User: A phenylalanine near the end of a helix stands out in this site on profilin, an actin-binding protein, here from Calanoida. The binder is a nanobody, and both chains are numbered sequentially.

Target: MSWQQYVDTQMIQKQMSKAAIAGQDGSIWAKSNGFNLTPDEVKKILDSYNDPSILASGGINIEGRKYFFLSGTDDVIRGKQGKGGVHLVKTTQTLLIGIYEEPMAPAQAATITESLGEYLKGFGY

Starting nanobody: QVQLVESGGGLVQAGGSLTLSCVASGRTFSIYVMGWFRQAPGKEREFVAAISWDFGFTNYADSVKGRFTISRDDAKNTVYLQMNSLKPEETAVYYCAAMEYVSAPSRPSNYDYWGQGTQVTVSS

Modelled complex:
């Protein structure tokens, strides 16, 4: 089974709009069809876990679109764009990226993305 | 739609070894994690070990590290728990469990399918 199958079954089939799994070097291991995420965007997100001031000044940029920074922890960053948003989970070796839109609520997106994160962390990823 | 059947339990002397098996059947292509849990009388079900089906990554409870080994045979849809240097306090019913929707492997509530259990009794 591949990283692509995790994106498809654990995120997209659970109704995330777009999703990706990336390495902490910025490489994209898998992403949903049509998700125009770039490695530069991944790297900037990863940098923001080390320097949160990046989020306050520039927001979260994905597919060239800005998401308003709502909140974050050491592992979780949340962004908003209209009634949709992004849920970002950093694990031991990855960054999980989940884009949600109506009718999905932010709490649902958090559960979906963080469940996959807890699985990866539980196995050292 | 997944059935799990454990086998290999029994009576063993302290310091001895047992191998548990769990055969999965039904819609097994959807399983991402197999795990072993155990429950002694009057106690909560506790995590023993888990293996990710695709990558073979493992996680063990601290109390069994170095003595227990989880492994799988993908061709037979079977997971094994090799238990060495068994202690009397490891007497319990051992349950095989499977996870379709991934989450933390150590929590019983995250597992979607459960076997009936197999008794392991470790005599002193």
């Amino acid at each position: 089974m591949s990283w692509q199958q995790y994106v498809d079954t654990q995120m997209i089939q659970k109704q995330m709009s777009k999703a990706a799994i990336a390495g902490q070097d910025g490489s994209i291991w898998a992403k949903s069809n049509g998700f125009n995420l770039t490695p530069d965007e991944v790297k900037k997100i990863l940098d923001s876990y080390n320097d949160p001031s990046i989020l306050a000044s520039g927001g979260i940029n994905i597919e060239g679109r800005k998401y308003f920074f709502l909140s974050g922890t050491d592992d979780v960053i949340r962004g908003k764009q209209g009634k949709g948003g992004v849920h970002l989970v950093k694990t031991t070796q990855t960054l999980l990226i989940g884009i949600y839109e109506e009718p999905m609520a932010p709490a649902q997106a958090a559960t979906i993305t963080e469940s996959l994160g807890e699985y990866l962390k539980g196995f050292g990823y | 739609q997944v059935q799990l059947v454990e086998s290999g339990g029994g009576l063993v002397q302290a310091g001895g070894s047992l191998t548990l098996s769990c055969v999965a059947s039904g819609r097994t292509f959807s399983i991402y994690v197999m795990g072993w849990f155990r429950q002694a009388p009057g106690k909560e079900r506790e995590f023993v070990a888990a293996i990710s089906w695709d990558f073979g990554f493992t996680n063990y409870a601290d109390s069994v590290k170095g003595r227990f080994t989880i492994s799988r045979d993908d061709a037979k849809n079977t997971v094994y728990l090799q238990m060495n240097s068994l202690k009397p306090e490891e007497t319990a019913v051992y349950y095989c469990a499977a996870m379709e929707y991934v989450s933390a492997p150590s929590r019983p509530s995250n597992y979607d399918y459960w076997g009936q259990g197999t008794q392991v009794t470790v005599s002193s």

Model: That is target F123, which joins Y119, W3 and Y6 in an aromatic-rich, mostly helical surface. All structures here, and all verdicts on binding, are computed rather than measured.

User: Which better describes the nanobody's S52L variant: a stronger binder than the starting design, or a weaker one?

Model: A far weaker one, by prediction. This CDR2 serine rests against target Y119 and F123. Leucine yields no reliable bound structure, perhaps for lack of room.

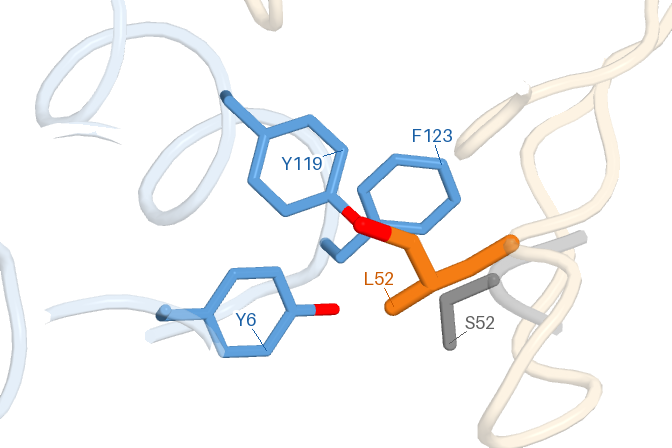
S52L near target Y6, Y119 and F123, with the old side chain gray, the new one orange and target residues blue. Dashes in these pictures mark polar contacts in a single prediction; the discussion ignores those that don't recur across predictions.

User: What happens to binding when the nanobody carries N59V?

Model: It probably stays level. In CDR2, valine keeps asparagine's contact with target F123 but cannot hydrogen-bond to the G122 backbone. That bond seems dispensable, though a new one from binder D54 to target Y6 may compensate.

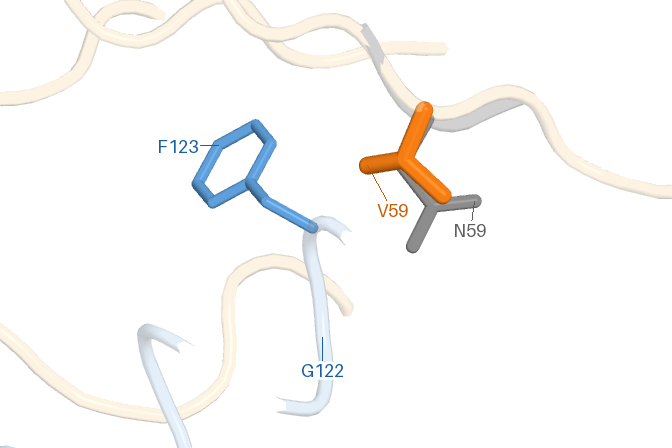
N59V beside target G122 and F123.

User: With F29I, is binding tightened or loosened?

Model: Seemingly neither, in the model. Neither side chain at this CDR1 position makes lasting contact with profilin.

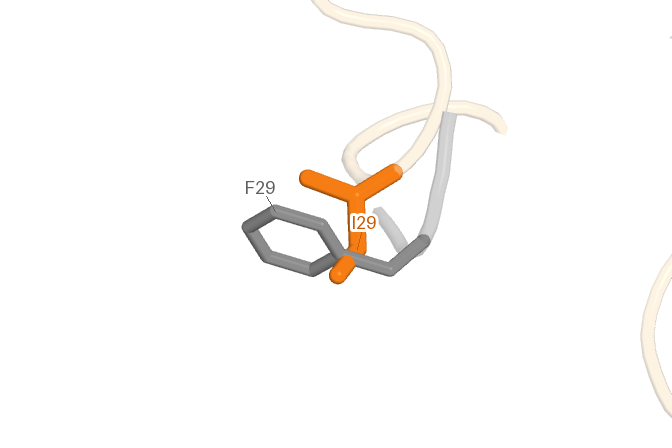
F29I, with no target residue close enough to draw.

User: Does S103T/A104G weaken binding?

Model: No, predicted binding looks unaffected. Both CDR3 residues originally just graze the helix bearing target Y119. Threonine settles against target S115, while glycine remains peripheral.

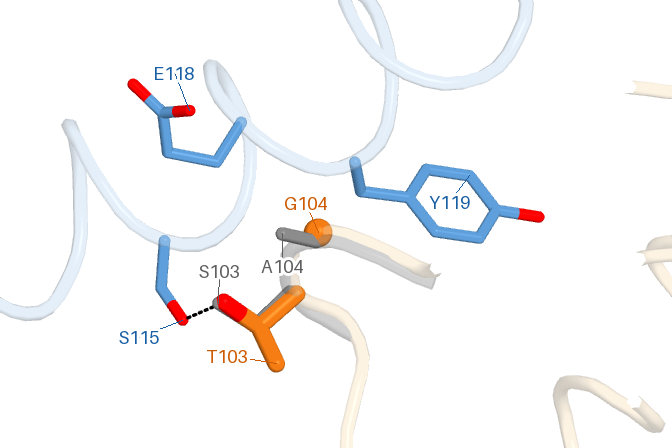
S103T/A104G beside target S115, E118 and Y119.

User: Would V102L be expected to raise or lower binding?

Model: Neither, most likely. This CDR3 valine contacts target Q10, L116 and Y119, and its backbone hydrogen-bonds to Q10. Leucine loses that bond and L116 but reaches Y6, apparently an even hydrophobic trade.

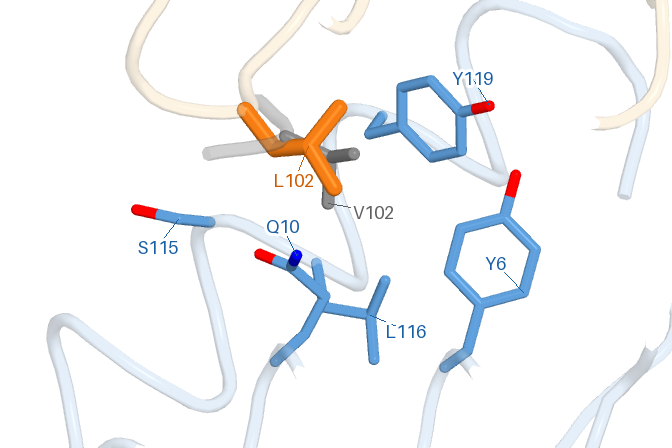
V102L among target Y6, Q10, L116 and Y119.

User: Does binding get worse or better with V102Q?

Model: Much worse, the predictions say. Glutamine touches the same target residues as leucine and adds a backbone hydrogen bond to S115. The likely difficulty is burying a polar amide in hydrophobic surroundings.

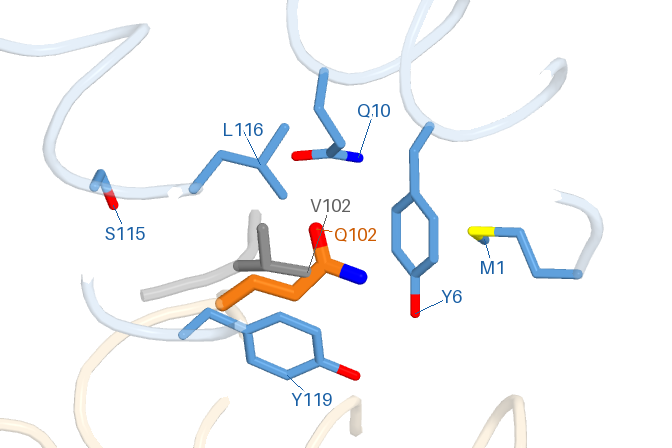
V102Q among target Y6, Q10, S115, L116 and Y119.

User: Is the E100V/Y101W variant a stronger binder or a weaker one?

Model: Neither; it is predicted to bind equivalently. In CDR3, tryptophan lies against target K14 as tyrosine does, and position 100 goes from brushing target Q10 to a backbone hydrogen bond with it. The starting design remains the best so far.

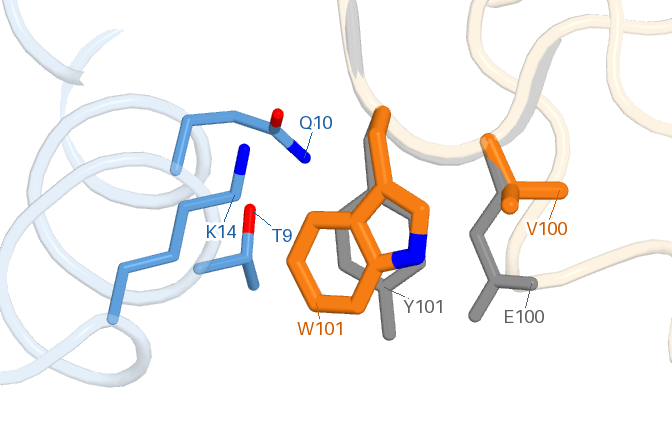
E100V/Y101W near target T9, Q10 and K14.

User: What happens to binding with W53L/D54N?

Model: It is predicted to improve, making this the best design so far. In CDR2, position 53 has no stable target contact either way. Asparagine keeps aspartate's contact with target M1 and adds packing and a hydrogen bond with Y6, while binder S52 gains a hydrogen bond to target Y119. A neutral amide may suit these aromatic surroundings, but neither substitution is tested alone.

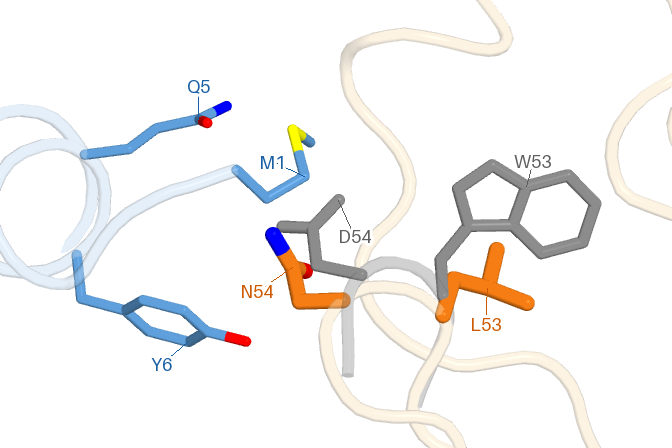
W53L/D54N near target M1, Q5 and Y6.

User: On that background, does Y32L/N54D tighten or loosen binding?

Model: It loosens it, by the look of the model. In CDR1, Y32 hydrogen-bonds to target Q5 and T9 and packs against Q5 and Y6, whereas leucine only skims Q10 and Y119. Aspartate hydrogen-bonds to target Y6 and Y119, but the bonds from binder S52 to Y119 and from the CDR3 backbone to Q10 disappear. Either substitution could be responsible.

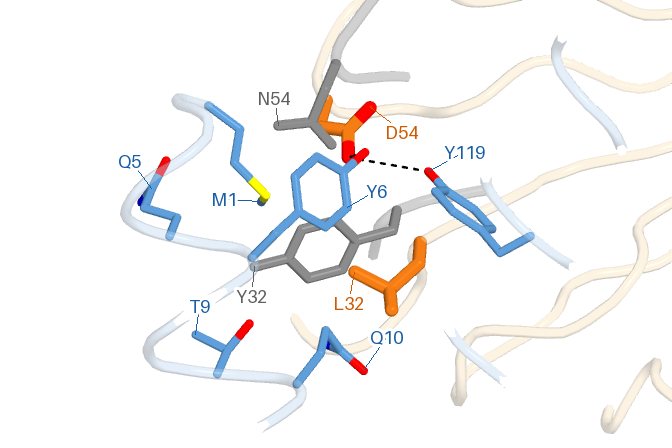
Y32L/N54D near target M1, Q5, Y6, T9, Q10 and Y119.

User: Does V102Y weaken binding?

Model: Yes, it is predicted to. Like leucine and glutamine, tyrosine gives up target L116 and the backbone bond to Q10. Binder Y32 and N54 also lose hydrogen bonds, to target T9 and Y6. The ring may be too bulky and polar for valine's niche.

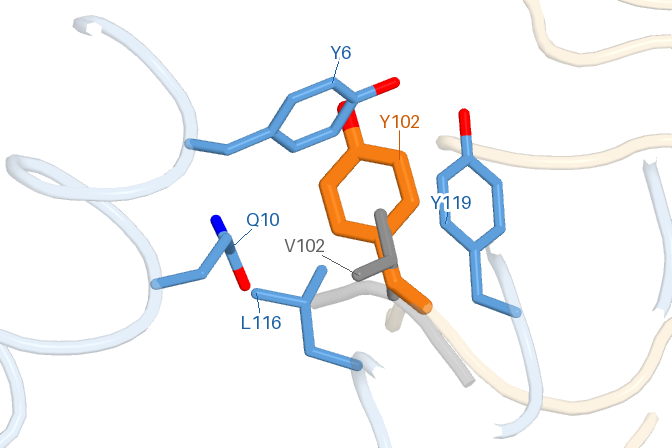
V102Y among target Y6, Q10, L116 and Y119.

User: Would S103R be expected to raise or lower binding?

Model: Lower it sharply, most likely. Serine now sits against target S115, which arginine hardly reaches, and binder E100 loses its backbone bond to target Q10. No salt bridge to nearby target E118 appears. Since threonine is tolerated alongside A104G, this spot seems to prefer small residues.

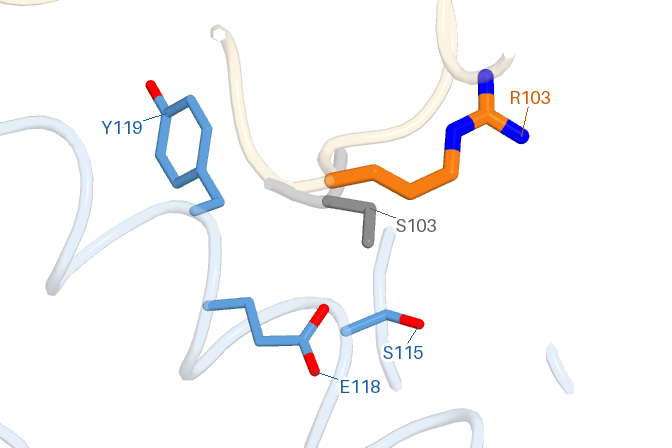
S103R beside target S115, E118 and Y119.

User: Does binding get worse or better with S52I?

Model: Far worse, by prediction. Serine hydrogen-bonds to target Y119 and touches F123, while isoleucine, like leucine, gives no dependable complex. Both probably crowd those rings, and neither offers a hydroxyl.

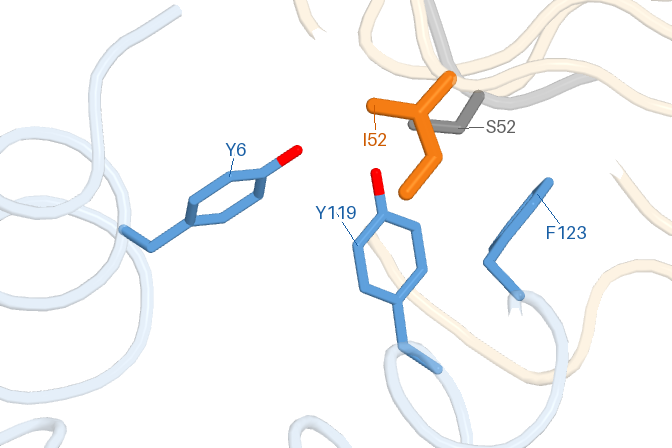
S52I near target Y6, Y119 and F123.

User: Is V33L/F55M a stronger or weaker binder than the best design so far?

Model: A weaker one, as modelled. In CDR1, leucine keeps valine's contacts with target Y119 and F123. In CDR2, methionine keeps phenylalanine's with W3 and Y6 and adds S2. However, binder Y32 loses its packing on target Y6, and S52 on F123. Extra bulk at 33 or the missing ring at 55 could spoil the fit.

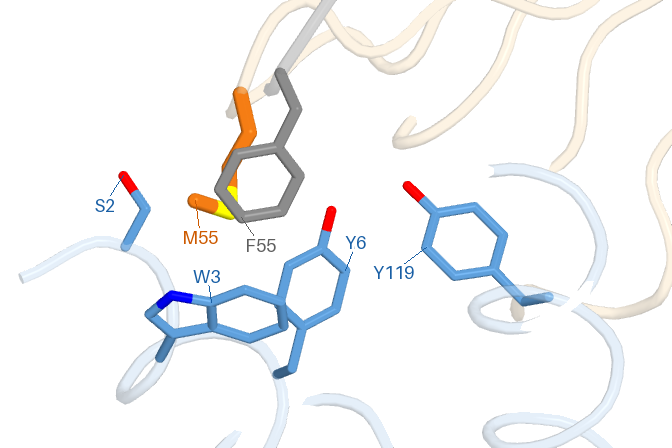
F55M near target S2, W3, Y6 and Y119.

User: What happens to binding with Y32L/P105L?

Model: It is expected to improve, and this becomes the best design so far. L32 gives up tyrosine's hydrogen bonds but lies against target Q5, Y6 and Q10. In CDR3, L105 keeps proline's contacts with target G122 and F123 and extends to Y119. Added hydrophobic coverage plausibly helps, though Y32L also appears in a weaker variant and P105L is never isolated.

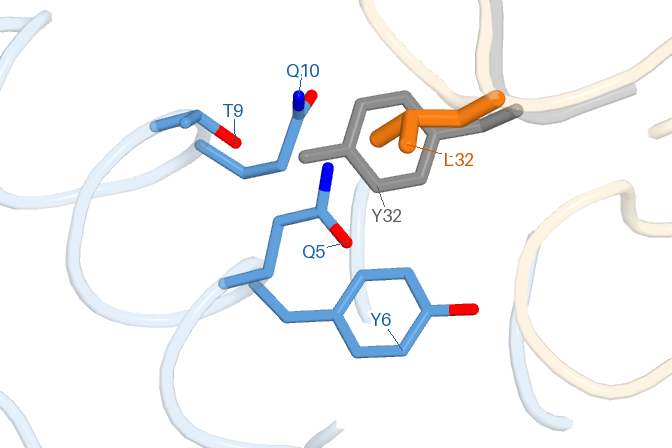
Y32L beside target Q5, Y6, T9 and Q10.

User: With E100L/Y101N added, is binding tightened or loosened?

Model: Loosened, the model suggests. Position 100 loses its backbone bond to target Q10, and asparagine replaces tyrosine's packing on target K14 with a hydrogen bond. That may be poor compensation for a ring lying along lysine's hydrocarbon chain, though the two substitutions cannot be separated.

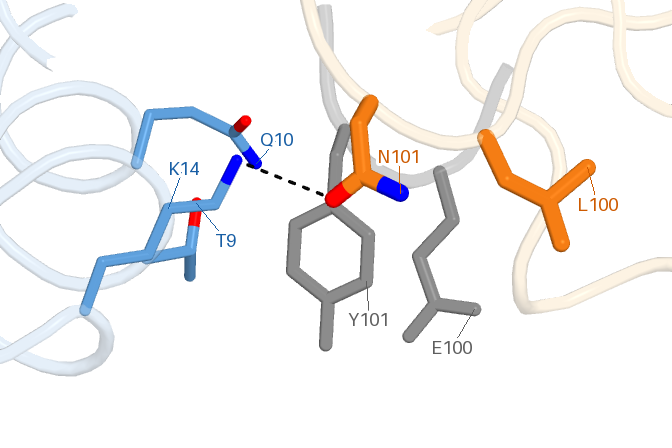
E100L/Y101N near target T9, Q10 and K14.

User: Does F57Y weaken binding?

Model: Yes, by prediction. Both rings at this CDR2 position contact target F123 and Y125, and the added hydroxyl shows no hydrogen bond to profilin. It may be awkward to bury, but the contacts do not settle the cause.

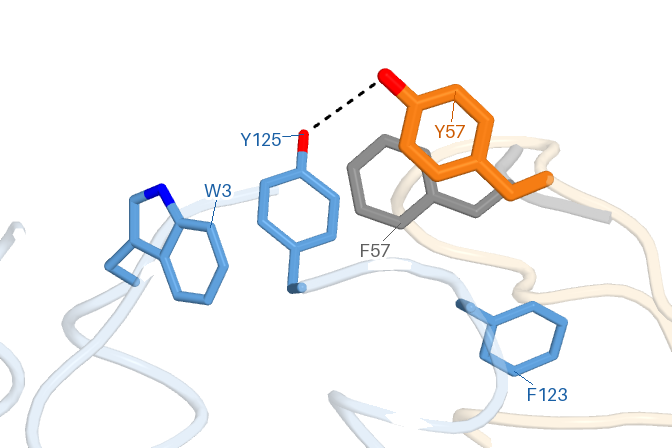
F57Y beside target W3, F123 and Y125.

User: Would F57I be expected to raise or lower binding?

Model: Raise it, most likely, so it is carried forward. Isoleucine retains target F123 and Y125, while binder F55 gains contact with Y119 and Y125. A smaller nonpolar side chain may let that neighboring ring settle in. The S52 bond to target Y119 returns, although it also does with F57Y.

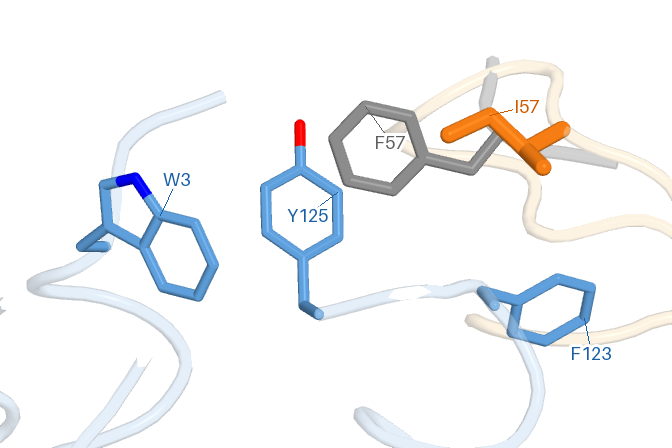
F57I beside target W3, F123 and Y125.

User: Which design is best overall?

Model: The one carrying Y32L/W53L/D54N/F57I/P105L. It is predicted to bind far better than the start, with a confidently modelled interface.

Final nanobody: QVQLVESGGGLVQAGGSLTLSCVASGRTFSILVMGWFRQAPGKEREFVAAISLNFGITNYADSVKGRFTISRDDAKNTVYLQMNSLKPEETAVYYCAAMEYVSALSRPSNYDYWGQGTQVTVSS

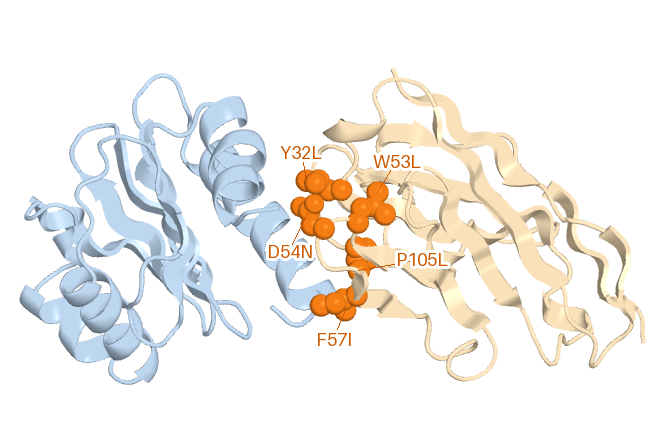
The final complex, with the target pale blue, the binder pale orange and side chains that differ from the start as orange spheres.

User: What does this target want from a binder?

Model: The predictions favor close hydrophobic coverage of its aromatic residues. Binder V33, I57 and L105 surround target F123, F55 spans W3, Y6, Y119 and Y125, and V102 reaches L116 and Y119. Small polar residues fit in between: binder S52 bonds to target Y119, N54 to Y6, and S103 rests on S115. At the edge, the CDR3 backbone bonds to target Q10, and an aromatic residue at 101 appears to suit target K14.

They disfavor leucine or isoleucine at binder position 52, glutamine or tyrosine at 102, arginine at 103 and tyrosine at 57. Preferences at 32, 33, 53, 54, 55, 100, 101 and 105 are less certain, because they rest on paired substitutions.